A histidine sits on one strand of the large ribosomal subunit protein uL6 from Chlorobium phaeobacteroides, in a patch rich in aromatic side chains. That patch is the target, and the binder is a 126-residue nanobody. Every contact and outcome here comes from structure prediction rather than measurement, and real binding may differ.

Target sequence: MSRIGKMPIKLAEQAKIEIKDNVISVSGPKGNLEQRLVPEVTVDIADGQVAVTRIDDSKRSRAMHGLYRMLISNMLEGVTSGFSKKLLINGVGFRAEKKAEFLALTLGYSHMIYFKAPEEIAIECPDPTSIVVSGIDKALVGQVAAKIRSFRKPEPYRGKGIRYSDEFVRRKEGKTAGK

Starting nanobody: EVQLVESGGGLVQPGGSLRLSCAASGRTSSLNGMAWFRQAPGQEREFVAGINWKLGVILYADSVRGRFTNSRDNSKNTLYLQMNSLRAEDTAVYYCAASRAEGFRLLVKEEAMDYWGQGTLVTVSS

Predicted starting complex, target first:
Amino acid sequence: MSRIGKMPIKLAEQAKIEIKDNVISVSGPKGNLEQRLVPEVTVDIADGQVAVTRIDDSKRSRAMHGLYRMLISNMLEGVTSGFSKKLLINGVGFRAEKKAEFLALTLGYSHMIYFKAPEEIAIECPDPTSIVVSGIDKALVGQVAAKIRSFRKPEPYRGKGIRYSDEFVRRKEGKTAGK
Amino acid sequence: EVQLVESGGGLVQPGGSLRLSCAASGRTSSLNGMAWFRQAPGQEREFVAGINWKLGVILYADSVRGRFTNSRDNSKNTLYLQMNSLRAEDTAVYYCAASRAEGFRLLVKEEAMDYWGQGTLVTVSS
Repeated sequence: MSRIGKMPIKLAEQAKIEIKDNVISVSGPKGNLEQRLVPEVTVDIADGQVAVTRIDDSKRSRAMHGLYRMLISNMLEGVTSGFSKKLLINGVGFRAEKKAEFLALTLGYSHMIYFKAPEEIAIECPDPTSIVVSGIDKALVGQVAAKIRSFRKPEPYRGKGIRYSDEFVRRKEGKTAGK
Repeated sequence: EVQLVESGGGLVQPGGSLRLSCAASGRTSSLNGMAWFRQAPGQEREFVAGINWKLGVILYADSVRGRFTNSRDNSKNTLYLQMNSLRAEDTAVYYCAASRAEGFRLLVKEEAMDYWGQGTLVTVSS
């Protein structure tokens, strides 16, 4: 396995990437992101591709190589296509609504919750039981979606609460044939 | 130690508005949230509204939803409650409280409040 044997990251035509003063700057139609490099990796841009190579085969250099390849790939995808997470709400009378800068949640408590996301994150409610969290920073999108889910995590049996749209909520009796 | 001082209470007609303020002073850096509670004569103290600024959430009791707005001035450590469309049942002593607790659901529980103000009276009467 070569030190640069992982496939190069293809650079979409609408994306730009620059390296200056040990900082990777990525820009595209949806915005701009930056990431500081570490000494263990080198980033080369040529022929519409981005190659991340490590300086040696040490354990740290291998870890940094994998991390930075993933970070750069996510930055490029973020500024071009963006990232999103969809959340679904189950429960009688449970609902979500976008009100100005807040996500307003009715989740069966004796109180409502109004949540304000970071400025870089967009929250939309296509219907009263769906929440879409989107942005160019994959990690931040994930963190915000997880925080919203944490306001009422899904119950094991009935699934009441907030779940990811691709999350399977295991039913306990599902293994014992509906007993 | 934290001291809380409420102000802004008074007499108002139904449908009117009032703005309550709660100034926090002392060692406020340990606080995670502040809330308003109220107690009408002969009633138990009940949660009204709260803010946990670490979690970025504002909570409202169902009884005040859409009529009251809770906000905080971080630079002055001051909690505000803008009360609109006031009704006779809003008549109560309003208390400011503060908590070092981290969970958002703890803001609605008076047992989780570490510090309390003296209260300010709001009377809604024609």

Numbering runs sequentially along each chain, with no antibody scheme. The nanobody's CDR2 lies along the target strand carrying that histidine, His111, while CDR3 reaches the target's Tyr109, His111, Ile113 and Phe151. Each round mutates the template, the best design so far. Mutations are always in the nanobody.

## Round 1: positions 58 and 104

Q: In CDR2, Ile58 rests on target Phe102 and shares a backbone hydrogen bond with Tyr114. In CDR3, Phe104 touches target Tyr109, Ile113 and Phe151. What do Ile58Val and Phe104Tyr do?

A: The variant ranks far lower, with no reliable placement on the target. Valine may cover Phe102 less well, or tyrosine's hydroxyl may suit its greasy surroundings poorly.

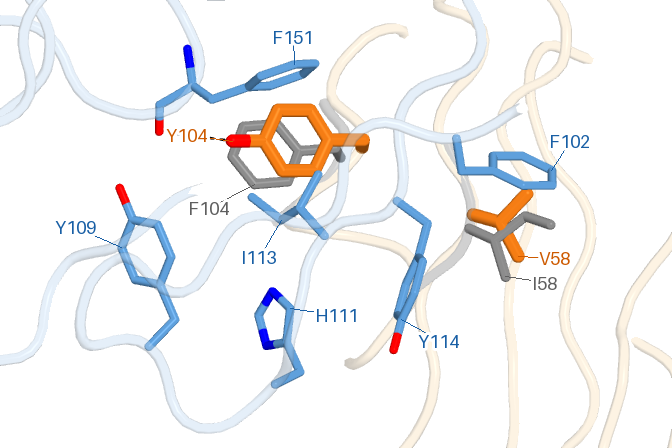
Ile58Val and Phe104Tyr near target Phe102, Tyr109 and Phe151, with old side chains gray, new ones orange and target residues blue. The close-ups each come from a single predicted structure, whose polar contacts are dashed; the text follows the consensus of the predictions, so the two can differ.

## Round 2: positions 59 and 105

Q: CDR2's Leu59 lies against target His111 and Ile113, and CDR3's Arg105 against Tyr109. How do Leu59Ile and Arg105Tyr fare?

A: They rank far lower, and the predicted docking is uncertain. Isoleucine preserves the hydrophobic character, so shape or the change at 105 may be responsible.

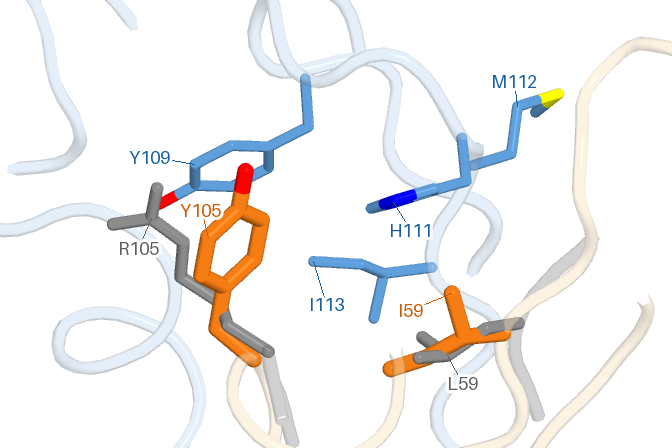
Leu59Ile and Arg105Tyr with target Tyr109, His111 and Ile113.

## Round 3: positions 105 and 108

Q: Arg105 leans on target Tyr109, and Val108, also in CDR3, on His111. What comes of Arg105Leu with Val108Gln?

A: The design ranks far lower and has no clear binding mode. A longer, polar glutamine may fit poorly against the histidine ring, though arginine's loss could also matter.

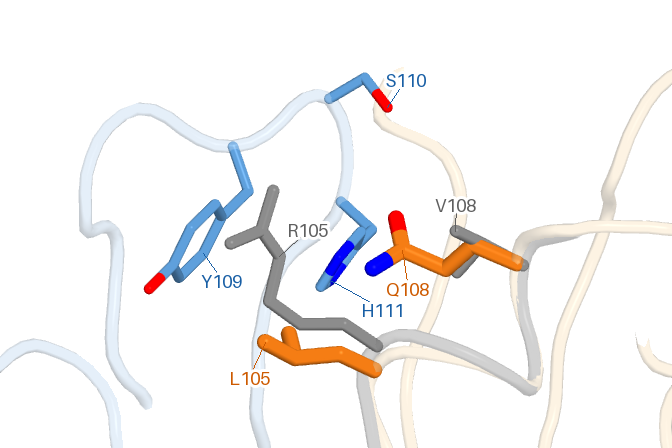
Arg105Leu and Val108Gln, overlaid on the template's pose, beside target Tyr109 and His111.

## Round 4: positions 58, 59 and 108

Q: Ile58 contacts target Phe102 and Tyr114, while Leu59 and Val108 both meet His111. What about Ile58Met, Leu59Asn and Val108Ile?

A: This trio ranks far lower, without a dependable pose. Asparagine puts a polar amide where leucine covered target Ile113, which is one plausible cost.

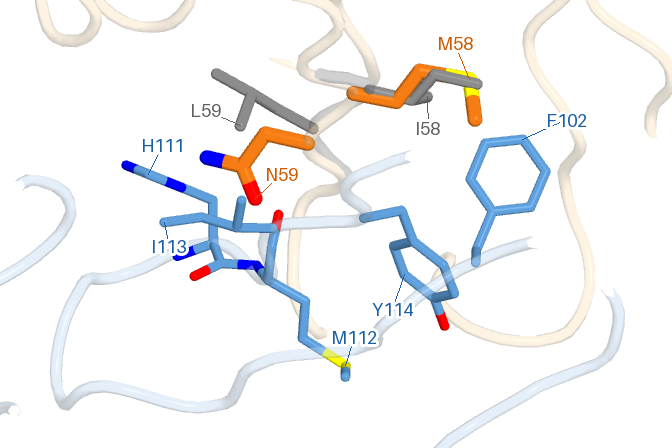
Ile58Met and Leu59Asn, overlaid on the template's pose, near target Phe102, His111 and Ile113.

## Round 5: positions 58, 59 and 105

Q: Ile58Thr, Leu59Arg and Arg105Tyr replace side chains touching target Phe102, the His111 and Ile113 pair, and Tyr109, respectively. Where does that land?

A: It ranks far lower, and the complex is left unresolved. Making both CDR2 side chains polar probably weakens their hydrophobic fit along the strand.

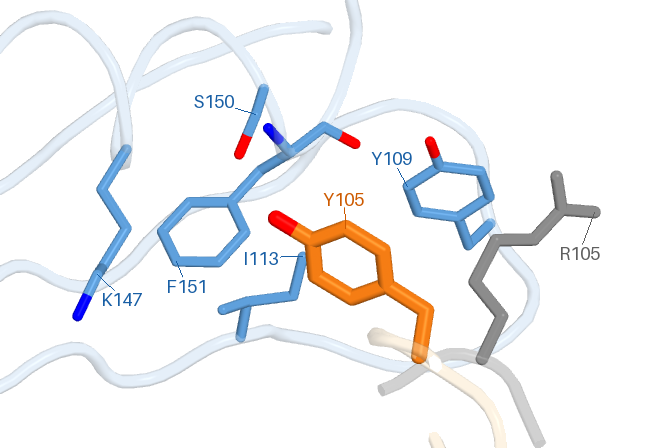
Arg105Tyr, overlaid on the template's pose, near target Tyr109, Lys147 and Phe151.

## Round 6: positions 54, 55 and 58

Q: In CDR2, Lys54 has no lasting contact, Leu55 grazes target Phe115 and Lys147, and Ile58 sits on Phe102. What follows from Lys54Arg, Leu55Glu and Ile58Tyr?

A: The result ranks higher and becomes the template. Glu55 forms a salt bridge with target Lys147, and Tyr58 keeps both the Phe102 contact and the backbone bond to Tyr114. Arg54 finds no steady partner, while the nanobody's Phe104 and Arg105 let go of Tyr109. The charge pair and ring-against-ring packing are both plausible gains, but neither is tested alone.

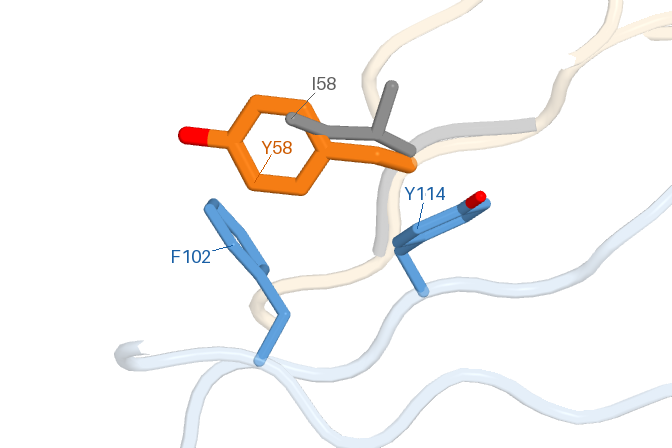
Ile58Tyr beside target Phe102 and Tyr114.

## Round 7: positions 55, 58 and 105

Q: Glu55 pairs with target Lys147, Tyr58 meets Phe102, and Arg105 now has no regular partner. What happens with Glu55Leu, Tyr58Ile and Arg105Ser?

A: The variant ranks lower. Leu55 touches Lys147 but cannot form a salt bridge, Ile58 keeps the contacts tyrosine made, and Ser105 makes no steady contact. The nanobody's Phe104 regains Tyr109. This suggests that glutamate, tyrosine or both helped in round 6, although the serine clouds the comparison.

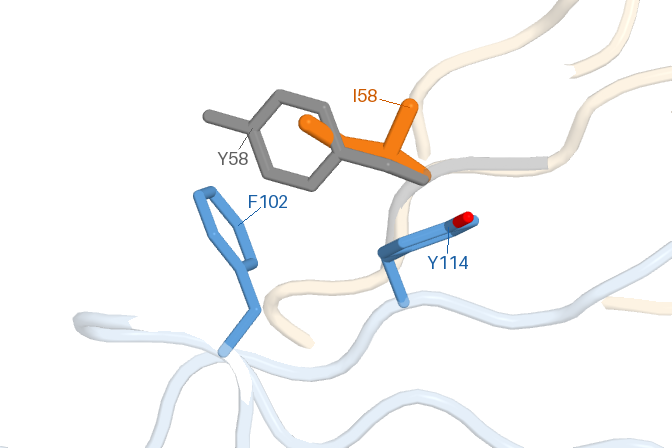
Tyr58Ile beside target Phe102 and Tyr114.

## Round 8: positions 56 and 59

Q: CDR2's Gly56 makes a backbone hydrogen bond with target Lys116, and Leu59 covers His111 and Ile113. How do Gly56Leu and Leu59Arg compare?

A: Together they rank far lower, with no settled docking. Arginine again brings charge to a largely nonpolar spot, and leucine may restrict a backbone that glycine left flexible.

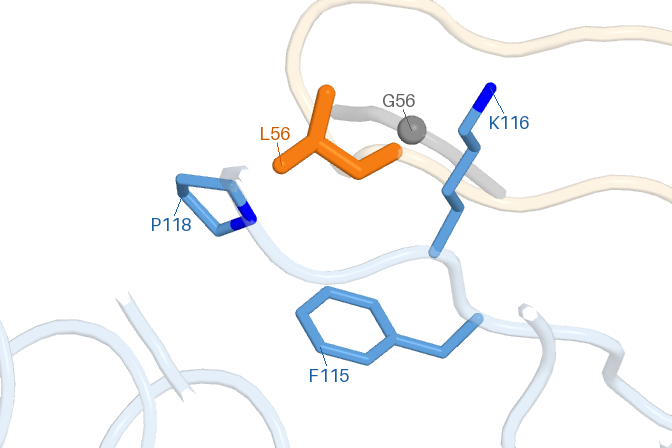
Gly56Leu near target Phe115, Lys116 and Pro118.

## Round 9: positions 56, 57 and 107

Q: Gly56 bonds to target Lys116, neighboring Val57 touches Phe151, and CDR3's Leu107 has no steady contact. What do Gly56Glu, Val57Leu and Leu107Ser bring?

A: They rank lower. Glu56 retains the backbone bond, Leu57 reaches target Phe115 as well as Phe151, and Ser107 stays unengaged. However, the nanobody's framework residue Asp62 loses its backbone bond and packing with target Ser110. Added bulk at one end of the paired strands may loosen the other.

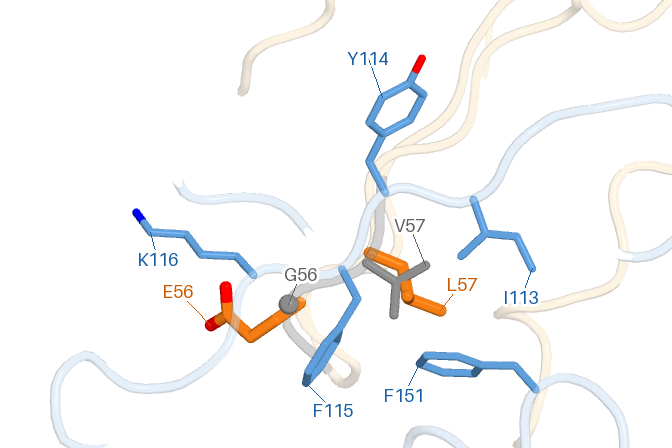
Gly56Glu and Val57Leu near target Phe115, Lys116 and Phe151.

## Round 10: positions 55, 57 and 104

Q: Glu55 pairs with target Lys147, Val57 and Phe104 share Phe151, and Phe104 also meets Ile113. What is the effect of Glu55Leu, Val57Ile and Phe104Leu?

A: The design ranks far lower and cannot be placed with confidence. Leu55 appears in designs that do dock, so losing the salt bridge seems an incomplete explanation. Reshaping the packing around Phe151 may add to the cost.

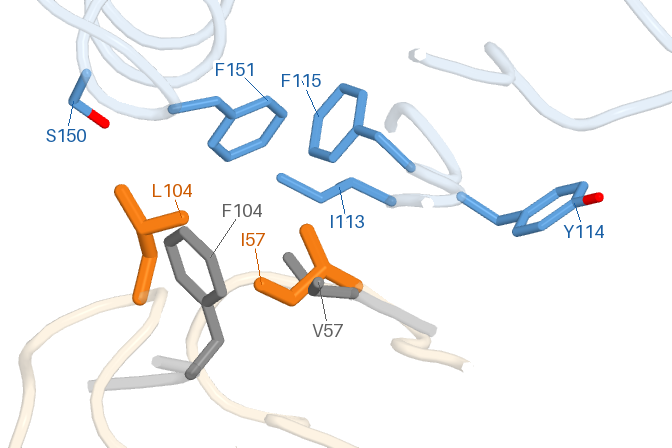
Val57Ile and Phe104Leu near target Ile113, Phe115 and Phe151.

## Round 11: positions 59 and 106

Q: Leu59 rests against target His111 and Ile113, while CDR3's Leu106 has no consistent contact. How do Leu59Val and Leu106Asn do?

A: This pair ranks higher and is carried forward. Val59 keeps His111 but loses Ile113 in this prediction, and Asn106 has no steady partner. The contacts do not explain the gain. Compact valine may suit the strand, or asparagine may usefully replace an idle hydrophobic side chain.

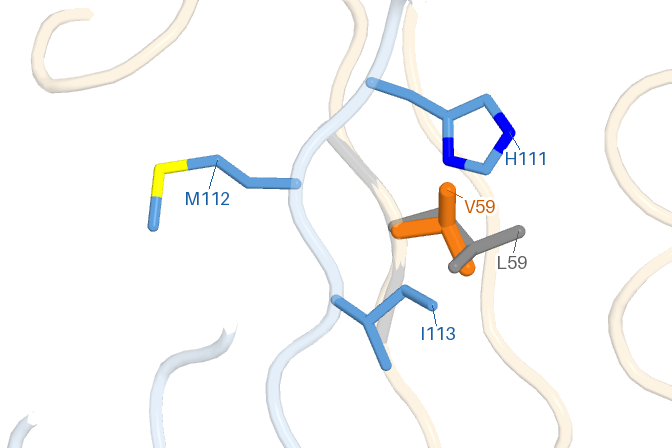
Leu59Val beside target His111, Met112 and Ile113.

## Round 12: positions 99 and 104

Q: In CDR3, Ser99 makes no steady contact, and Phe104 lies against target Ile113 and Phe151. What results from Ser99Ala with Phe104Asn?

A: The variant ranks higher and takes over as template. Neither new residue holds the target steadily. Elsewhere, the nanobody's Asp62 gains contact with His111, and its Arg65 is no longer close to the like-charged target Arg95. Its Arg105 loses hydrogen bonds that the previous template made to Tyr109 and the Phe151 backbone. A small shift favoring the framework contacts could explain the gain, and the ring at 104 appears dispensable here.

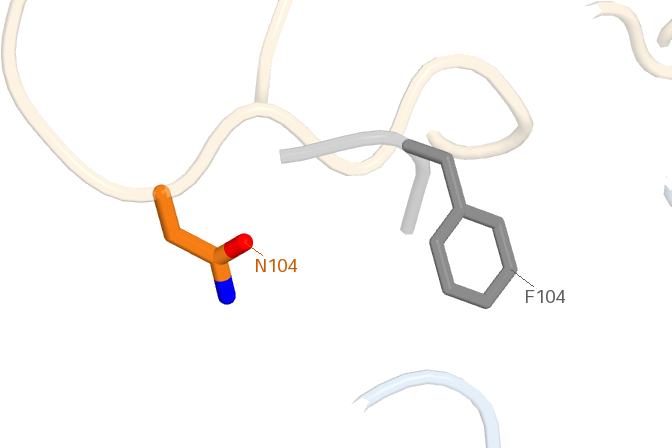
Phe104Asn, with the old binder laid onto the new pose and no target residue close enough to draw.

## Round 13: positions 56, 57 and 58

Q: Gly56 bonds to target Lys116, Val57 touches Phe151, and Tyr58 meets Phe102 and Tyr114. What do Gly56Thr, Val57Leu and Tyr58Arg do?

A: They rank far lower, leaving the pose in doubt. Leu57 still allowed docking in round 9, so suspicion falls more on the branched threonine or on arginine replacing a ring.

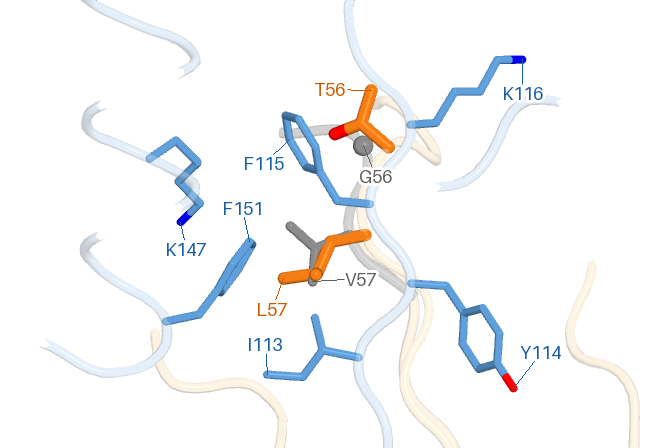
Gly56Thr and Val57Leu, overlaid on the template's pose, near target Phe115, Lys116 and Phe151.

## Round 14: positions 58, 59 and 108

Q: Tyr58 sits on target Phe102, Val59 now touches both His111 and Ile113, and Val108 meets His111. How about Tyr58Arg, Val59Asn and Val108Gln?

A: The combination ranks far lower, with no trustworthy arrangement. All three mutations make packing side chains more polar, which probably erodes the hydrophobic core of the interface.

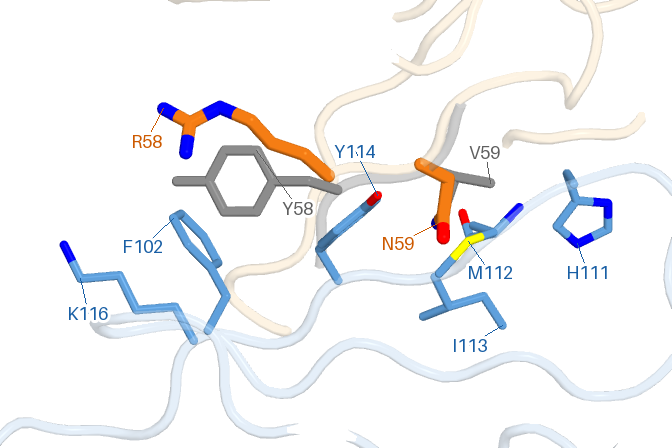
Tyr58Arg and Val59Asn, overlaid on the template's pose, near target Phe102, His111 and Ile113.

## Round 15: positions 58 and 108

Q: With Tyr58 against target Phe102 and Val108 against His111, what comes of Tyr58Lys and Val108Thr?

A: The design ranks far lower, and no convincing complex emerges. Lysine brings positive charge near target Lys116, while threonine keeps valine's shape but swaps a methyl for a hydroxyl. Either could hurt.

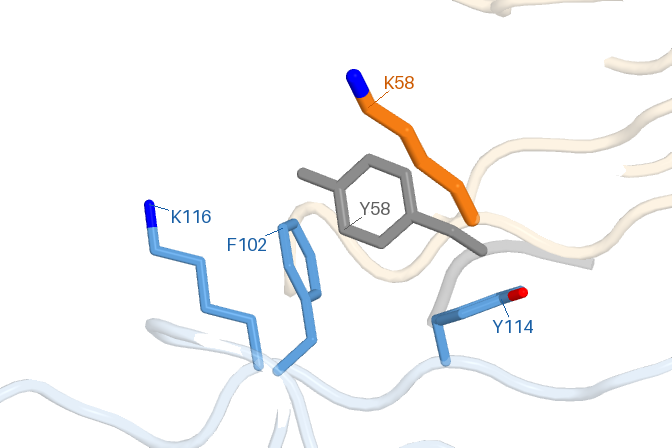
Tyr58Lys, overlaid on the template's pose, near target Phe102, Tyr114 and Lys116.

## Round 16: positions 58 and 108 again

Q: Starting from the same contacts with target Phe102 and His111, how do Tyr58Arg and Val108Ala fare?

A: This variant also ranks far lower, its docking undefined. Alanine may be too short to reach His111, and a positive side chain at 58 is again a suspect.

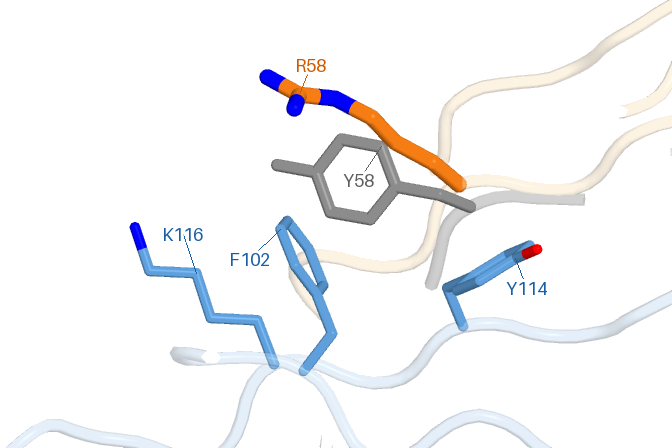
Tyr58Arg, overlaid on the template's pose, near target Phe102, Tyr114 and Lys116.

## Round 17: positions 55 and 58

Q: Glu55 lies against target Lys147 in a salt bridge, and Tyr58 rests on Phe102. What happens with Glu55Asn and Tyr58His?

A: The pair ranks far lower and lacks a credible pose. Neutral asparagine gives up the charge pair, and histidine's smaller, more polar ring probably covers Phe102 less well.

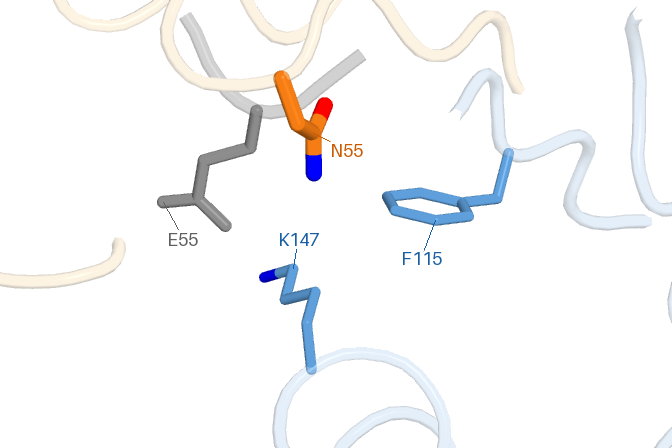
Glu55Asn, overlaid on the template's pose, near target Phe115 and Lys147.

## What the target wants

The best design is the template from round 12, carrying Lys54Arg, Leu55Glu, Ile58Tyr, Leu59Val, Ser99Ala, Phe104Asn and Leu106Asn. It ranks far higher than the start, and its predicted interface is moderately confident.

Final nanobody: EVQLVESGGGLVQPGGSLRLSCAASGRTSSLNGMAWFRQAPGQEREFVAGINWREGVYVYADSVRGRFTNSRDNSKNTLYLQMNSLRAEDTAVYYCAAARAEGNRNLVKEEAMDYWGQGTLVTVSS

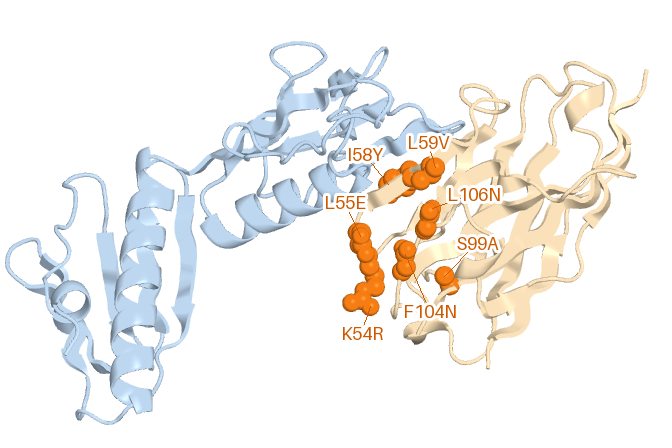
The whole final complex, with the target pale blue, the binder pale orange and side chains that differ from the start as orange spheres.

The predictions favor a binder that pairs backbone to backbone with the target: Gly56 with Lys116, Tyr58 with Tyr114, Tyr60 with Met112 and Asp62 with Ser110. Along this seam they favor an acidic residue at 55 facing target Lys147, glycine at 56, and a large uncharged side chain at 58, with tyrosine against Phe102 in the best design. Compact hydrophobic valines fill the rest, at 57 against Phe151, at 59 against His111 and Ile113, and at 108 against His111. The framework's Tyr60 and Arg65 add packing against target Tyr114 and Met112, while positions 104 and 106 can be polar.

Because mutations always came in groups, the warnings are patterns rather than proofs. The predictions disfavor positive charge at 58, polar or charged side chains at 59, extra bulk at 56 and 57, and replacing the valine at 108.